Shikimate kinase from Flavobacterium poses a problem of mixed chemistry. The site considered here is mostly helical, and its hydrophobic side chains lie among glutamates, lysines and arginines. A binder has to cover the greasy surface while leaving each nearby charge with either water or a polar partner.

Target sequence: MVRKIILVGYMGAGKSLIAQKLSNHLKIDCYDLDDLIENRLKLKVSEIFKMKGEISFRKAEHEIFREYIENHETFVMSTGGGTPCYFNNHIYLNEINVVSIYLKASIETIYHRIINEKNKRPLVSSISNDELKEFIGKHLFERNYFYNQAKYKIDVDGKTVEEVASEIFSILD

Starting nanobody (VHH): QLQLVESGGGLVQAGGSMRLSCAASRNVDNDLVGWHRQAPGKQRELVAKIGLRRTRYADSVKGRFTISRDNTKNTVYLQMNSLKVEDTAVYYCAAITLEVFVRYWGQGTQVTVSS

All structures and outcomes here are computed rather than measured, with each swap's effect inferred from a predicted interface. Residues are numbered sequentially along each chain, not by an antibody scheme.

In the starting model, the nanobody's CDR1 meets target K138, H139 and E142, and CDR2 faces the acidic D130, E131 and E134. CDR3 reaches across hydrophobic target residues including M11, F49, V124, I127 and F135. Each variant is built from the best design so far, the incumbent, and compared with it.

## Variant 1: V102E

All told, the V102E variant is predicted to bind the target about as well as the starting design. In CDR3, V102 rests against target S46 and K50. Glutamate keeps the S46 contact and adds a hydrogen bond there, while binder Y104 takes over the packing against K50. These changes may roughly cancel, and valine stays.

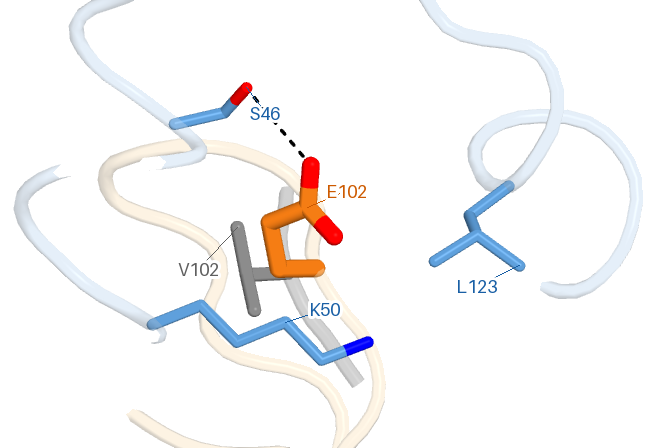
V102E beside target S46, K50 and L123, with the old side chain gray, the new one orange and target residues blue. Each close-up shows one of several predicted models, with close polar atoms joined by dashes; the text goes by what most predictions agree on, which may be fewer bonds.

## Variant 2: K49F

With K49F in place, the target is predicted to be engaged worse than by the incumbent. The binder's K49, in CDR2, forms a salt bridge with target E131 and a hydrogen bond to the backbone of S126. Phenylalanine can supply neither, a likely cause, although the variant's placement is uncertain. Lysine stays.

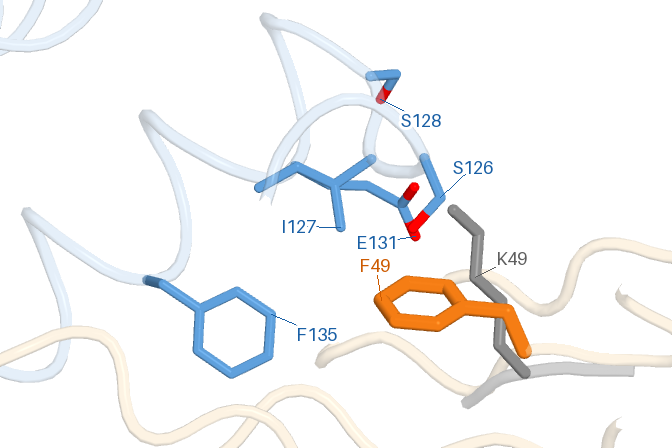
K49F near target S126, E131 and F135.

## Variant 3: L98I

The L98I variant is expected to show stronger binding than the incumbent. In CDR3, leucine lies against target F135 and H139; isoleucine keeps both and also reaches I127. Moving the branch closer to the backbone seems to fit this hydrophobic surface better. Binder Y104 also gains contact with target K50. L98I is carried forward.

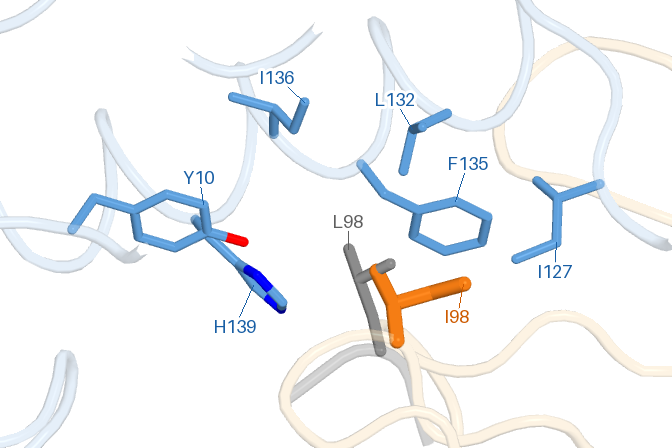
L98I among target I127, L132, F135 and H139.

## Variant 4: D29S/I98M

Overall, the D29S/I98M variant is predicted to bind more weakly. In CDR1, D29 only grazes target F135 and K138, whereas serine hydrogen-bonds to K138. Methionine at 98 keeps target I127 and F135 but loses H139. That loss may outweigh the new bond, though the swaps are not tested separately. The pair is dropped.

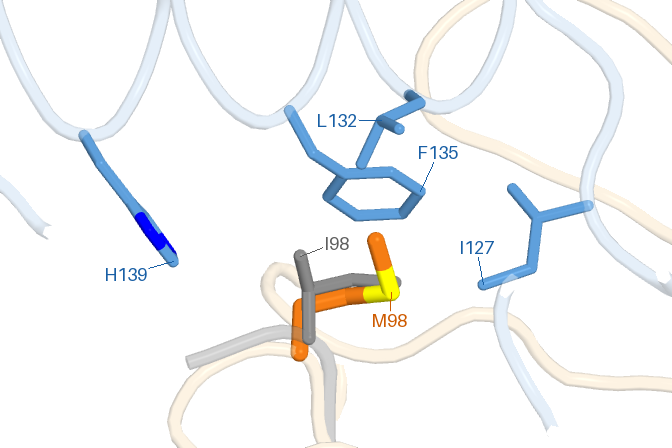
I98M with target I127, F135 and H139.

## Variant 5: F101Q

With F101Q in place, predicted engagement is far worse than the incumbent's. F101 of CDR3 sits in a pocket lined by target M11, I114, R121, V124, I127 and L132. The variant cannot be placed reliably, but a polar amide is plausibly a poor substitute for a ring in such greasy surroundings. Phenylalanine stays.

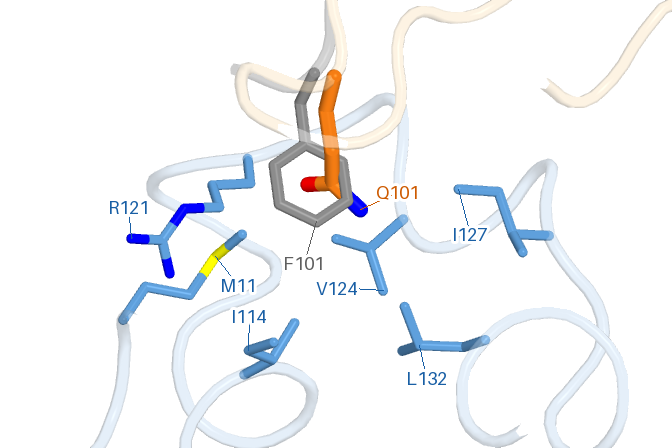
F101Q laid onto the earlier design's pose, among target M11, I114, V124 and I127.

## Variant 6: R56F/V102T

The R56F/V102T variant is expected to bind much more weakly than the incumbent. R56 in CDR2 only brushes target S128 and E131, while V102 contacts target S46 and K50. The swaps remove a positive charge near an acidic patch and make a nonpolar contact more polar. With no dependable model of the complex, either could be responsible, and both are discarded.

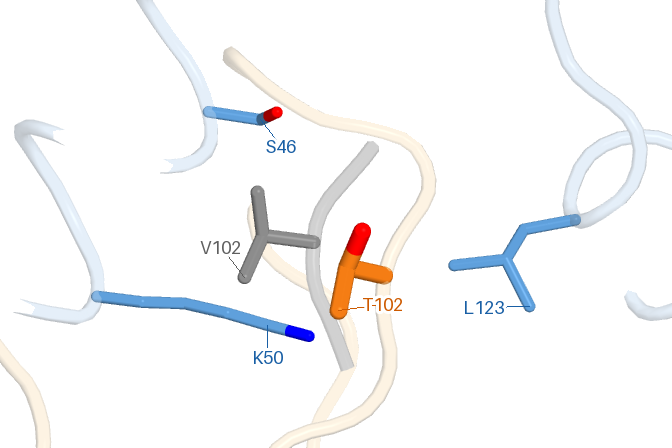
V102T laid onto the earlier design's pose, beside target S46, K50 and L123.

## Variant 7: I98T

All told, the I98T variant is predicted to bind far more weakly. Threonine branches like isoleucine, but is smaller and carries a hydroxyl. Its contacts are unresolved; the likely lesson is that target I127, F135 and H139 call for nonpolar bulk, and branching alone is insufficient. Isoleucine stays.

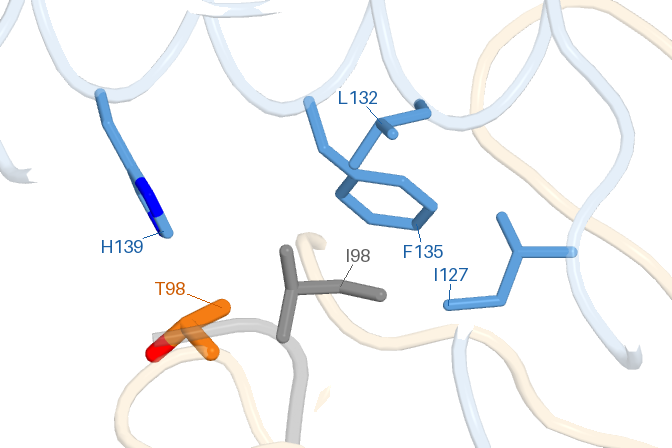
I98T laid onto the earlier design's pose, near target I127, F135 and H139.

## Variant 8: G51S/L52V

With G51S/L52V in place, the target is predicted to be engaged better than by the incumbent. In CDR2, G51 scarcely reaches target F135, whereas serine nestles against E131 and F135 and hydrogen-bonds to E134. Valine preserves leucine's contacts with target E134, F135 and K138. The backbone of binder R53 also gains a bond to E134, although I98 loses target I127. The loop appears to fit more closely, but neither swap can take sole credit. Both are carried forward.

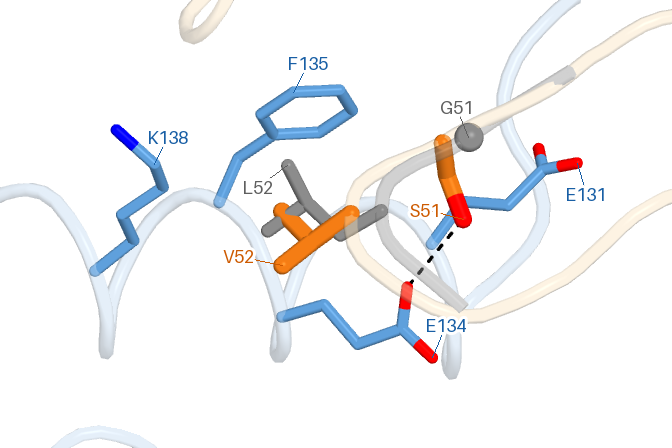
G51S/L52V against target E131, E134, F135 and K138.

## Variant 9: V52A

The V52A variant is expected to show weaker binding than the incumbent. Alanine makes a backbone hydrogen bond to target E134 but gives up valine's packing against E134, F135 and K138. Binder neighbors S51 and R54 lose some packing too, while I98 regains target I127. A methyl group is probably too small here, so valine stays.

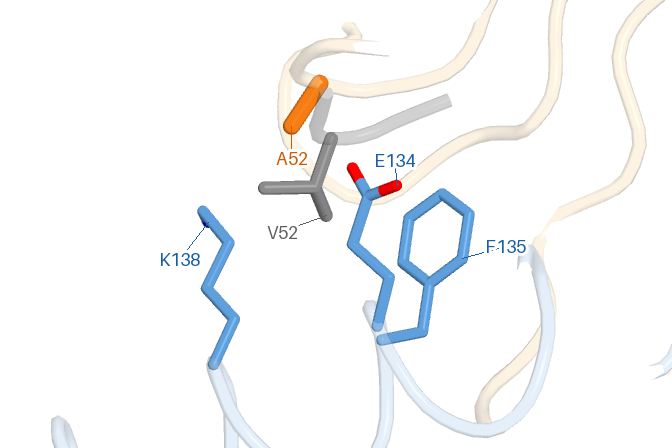
V52A beside target E134, F135 and K138.

## Variant 10: F101W

Overall, the F101W variant is predicted to bind far more weakly. Tryptophan is still aromatic, yet no trustworthy bound arrangement emerges. Its larger ring system may not fit where phenylalanine lodges among target M11, I114, V124 and L132. Together with F101Q, this suggests a pocket selective for both size and polarity. The swap is dropped.

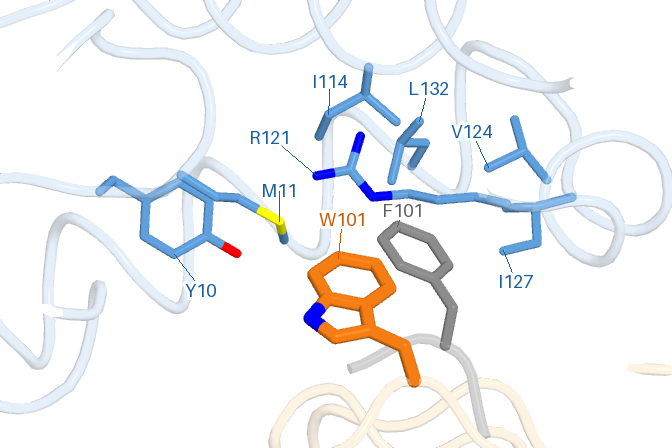
F101W laid onto the earlier design's pose, among target Y10, M11, I114, V124 and L132.

## Variant 11: D29S/R54I

With D29S/R54I in place, modelled engagement is better than the incumbent's. Serine 29 again turns a glancing contact into a hydrogen bond with target K138. In CDR2, isoleucine gives up arginine's salt bridges to target D130 and E134, but packs against both and adds E131, which binder L32 releases.

Exposed salt bridges often contribute little because water competes for the charges, so covering the acids' carbon atoms may serve as well. The share of each swap is unknown, and both are carried forward.

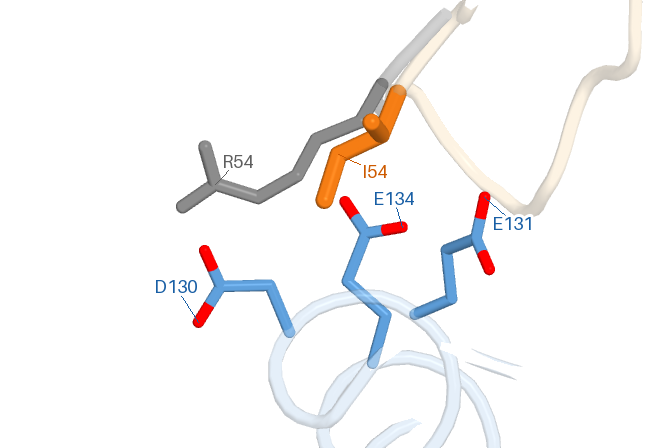
R54I against target D130, E131 and E134.

## Variant 12: V52W/V100L

The V52W/V100L variant is expected to show much weaker binding than the incumbent. Tryptophan at 52 keeps target E134 and K138 but loses F135. In CDR3, leucine at 100 touches target F49 just as valine does. The bulky ring may fit awkwardly, but these modest contact changes do not explain so large a drop. Neither swap is kept.

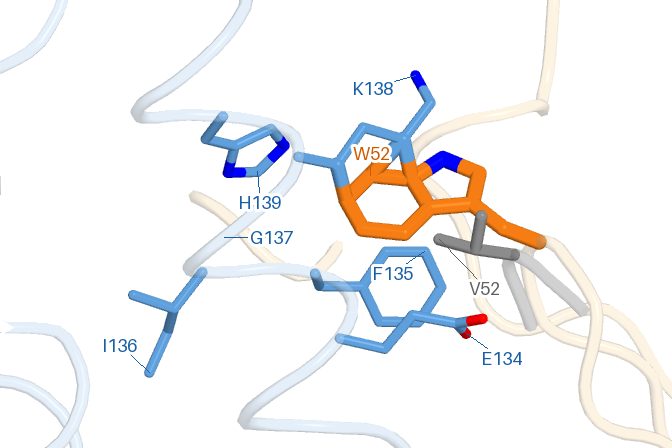
V52W beside target E134, F135 and K138.

## Variant 13: R103N

All told, the R103N variant is predicted to bind far more weakly. R103 of CDR3 lies along target L123 and hydrogen-bonds to S126. Asparagine is probably too short to do both jobs, though the variant's position is too uncertain to confirm this. Arginine stays.

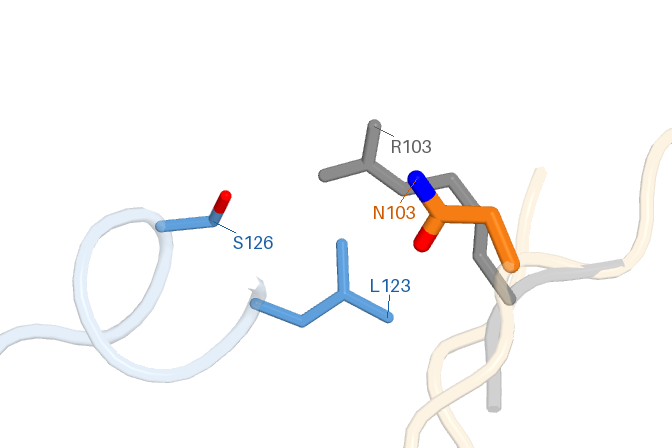
R103N laid onto the earlier design's pose, near target L123 and S126.

## Variant 14: I54P/Y104R

With I54P/Y104R in place, the target is predicted to be engaged far worse than by the incumbent. Proline loses isoleucine's steady hold on target D130, E131 and E134. In CDR3, Y104 hydrogen-bonds to the backbone of target F49 and leans on K50, whereas arginine hardly meets that lysine, perhaps because like charges repel. New hydrogen bonds from binder S29 and T55 apparently cannot compensate. Either swap could dominate, and both are dropped.

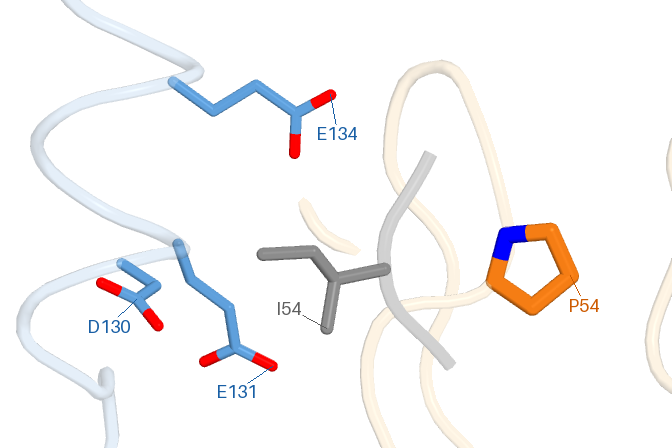
I54P beside target D130, E131 and E134.

## Variant 15: R56T/F101W

The R56T/F101W variant is expected to bind much more weakly than the incumbent. By now, binder R56 hydrogen-bonds to target S128 and pairs with E131, a salt bridge threonine cannot make. The variant has no reliable pose. Since F101W alone is very costly in an earlier incumbent, this says little about R56T. Neither is kept.

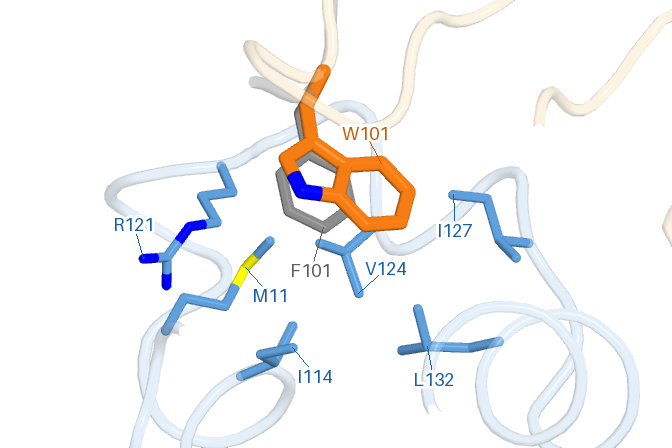
F101W laid onto the earlier design's pose, among target M11, R121, V124 and I127.

## Variant 16: N30S/I54R

On balance, the N30S/I54R variant is predicted to bind more weakly. N30 in CDR1 hydrogen-bonds to target K138, H139 and E142, which the shorter serine only skims. Arginine at 54 regains a salt bridge with target E134 but loses the packing against E131. The lost hydrogen bonds are a plausible cause, though not an isolated one. The incumbent stands.

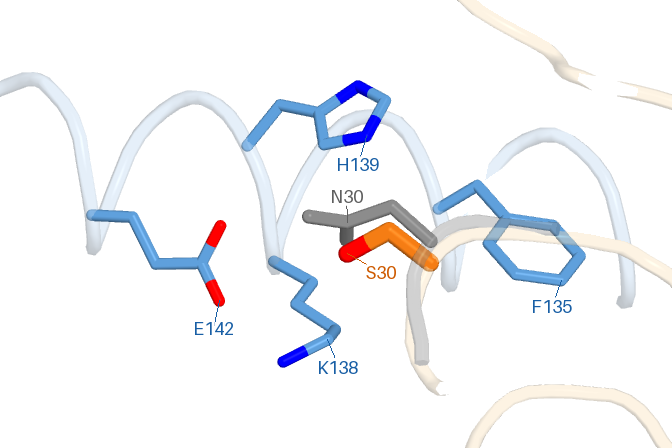
N30S near target K138, H139 and E142.

## The resulting design

The best design is variant 11, carrying D29S/G51S/L52V/R54I/L98I. It is predicted to bind far better than the starting nanobody, with a confidently modelled interface.

Final sequence: QLQLVESGGGLVQAGGSMRLSCAASRNVSNDLVGWHRQAPGKQRELVAKISVRITRYADSVKGRFTISRDNTKNTVYLQMNSLKVEDTAVYYCAAITIEVFVRYWGQGTQVTVSS

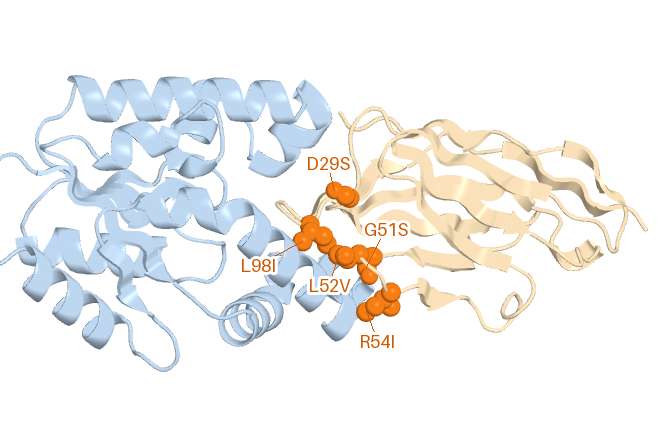
The final complex, with the target pale blue, the binder pale orange and side chains that differ from the start as orange spheres.

## What this target wants

The predictions favor a closely fitted hydrophobic center in CDR3: phenylalanine at 101 for the target pocket around M11, V124 and I127, and isoleucine at 98 against target F135 and H139. Around it they favor polar side chains with enough reach, notably binder K49 for target S126 and E131, and binder R103 for target L123 and S126.

In CDR2, a medium-sized nonpolar residue such as valine suits position 52. Evidence from paired swaps also supports binder S51 and I54 along the target's acidic helix, S29 and N30 near target K138, and Y104 beside target K50. Binder position 102 tolerates glutamate without predicted gain.

The predictions disfavor a polar or larger side chain at 101, a small polar one at 98, trimming 52 or 103, and replacing the lysine at 49 with an aromatic ring.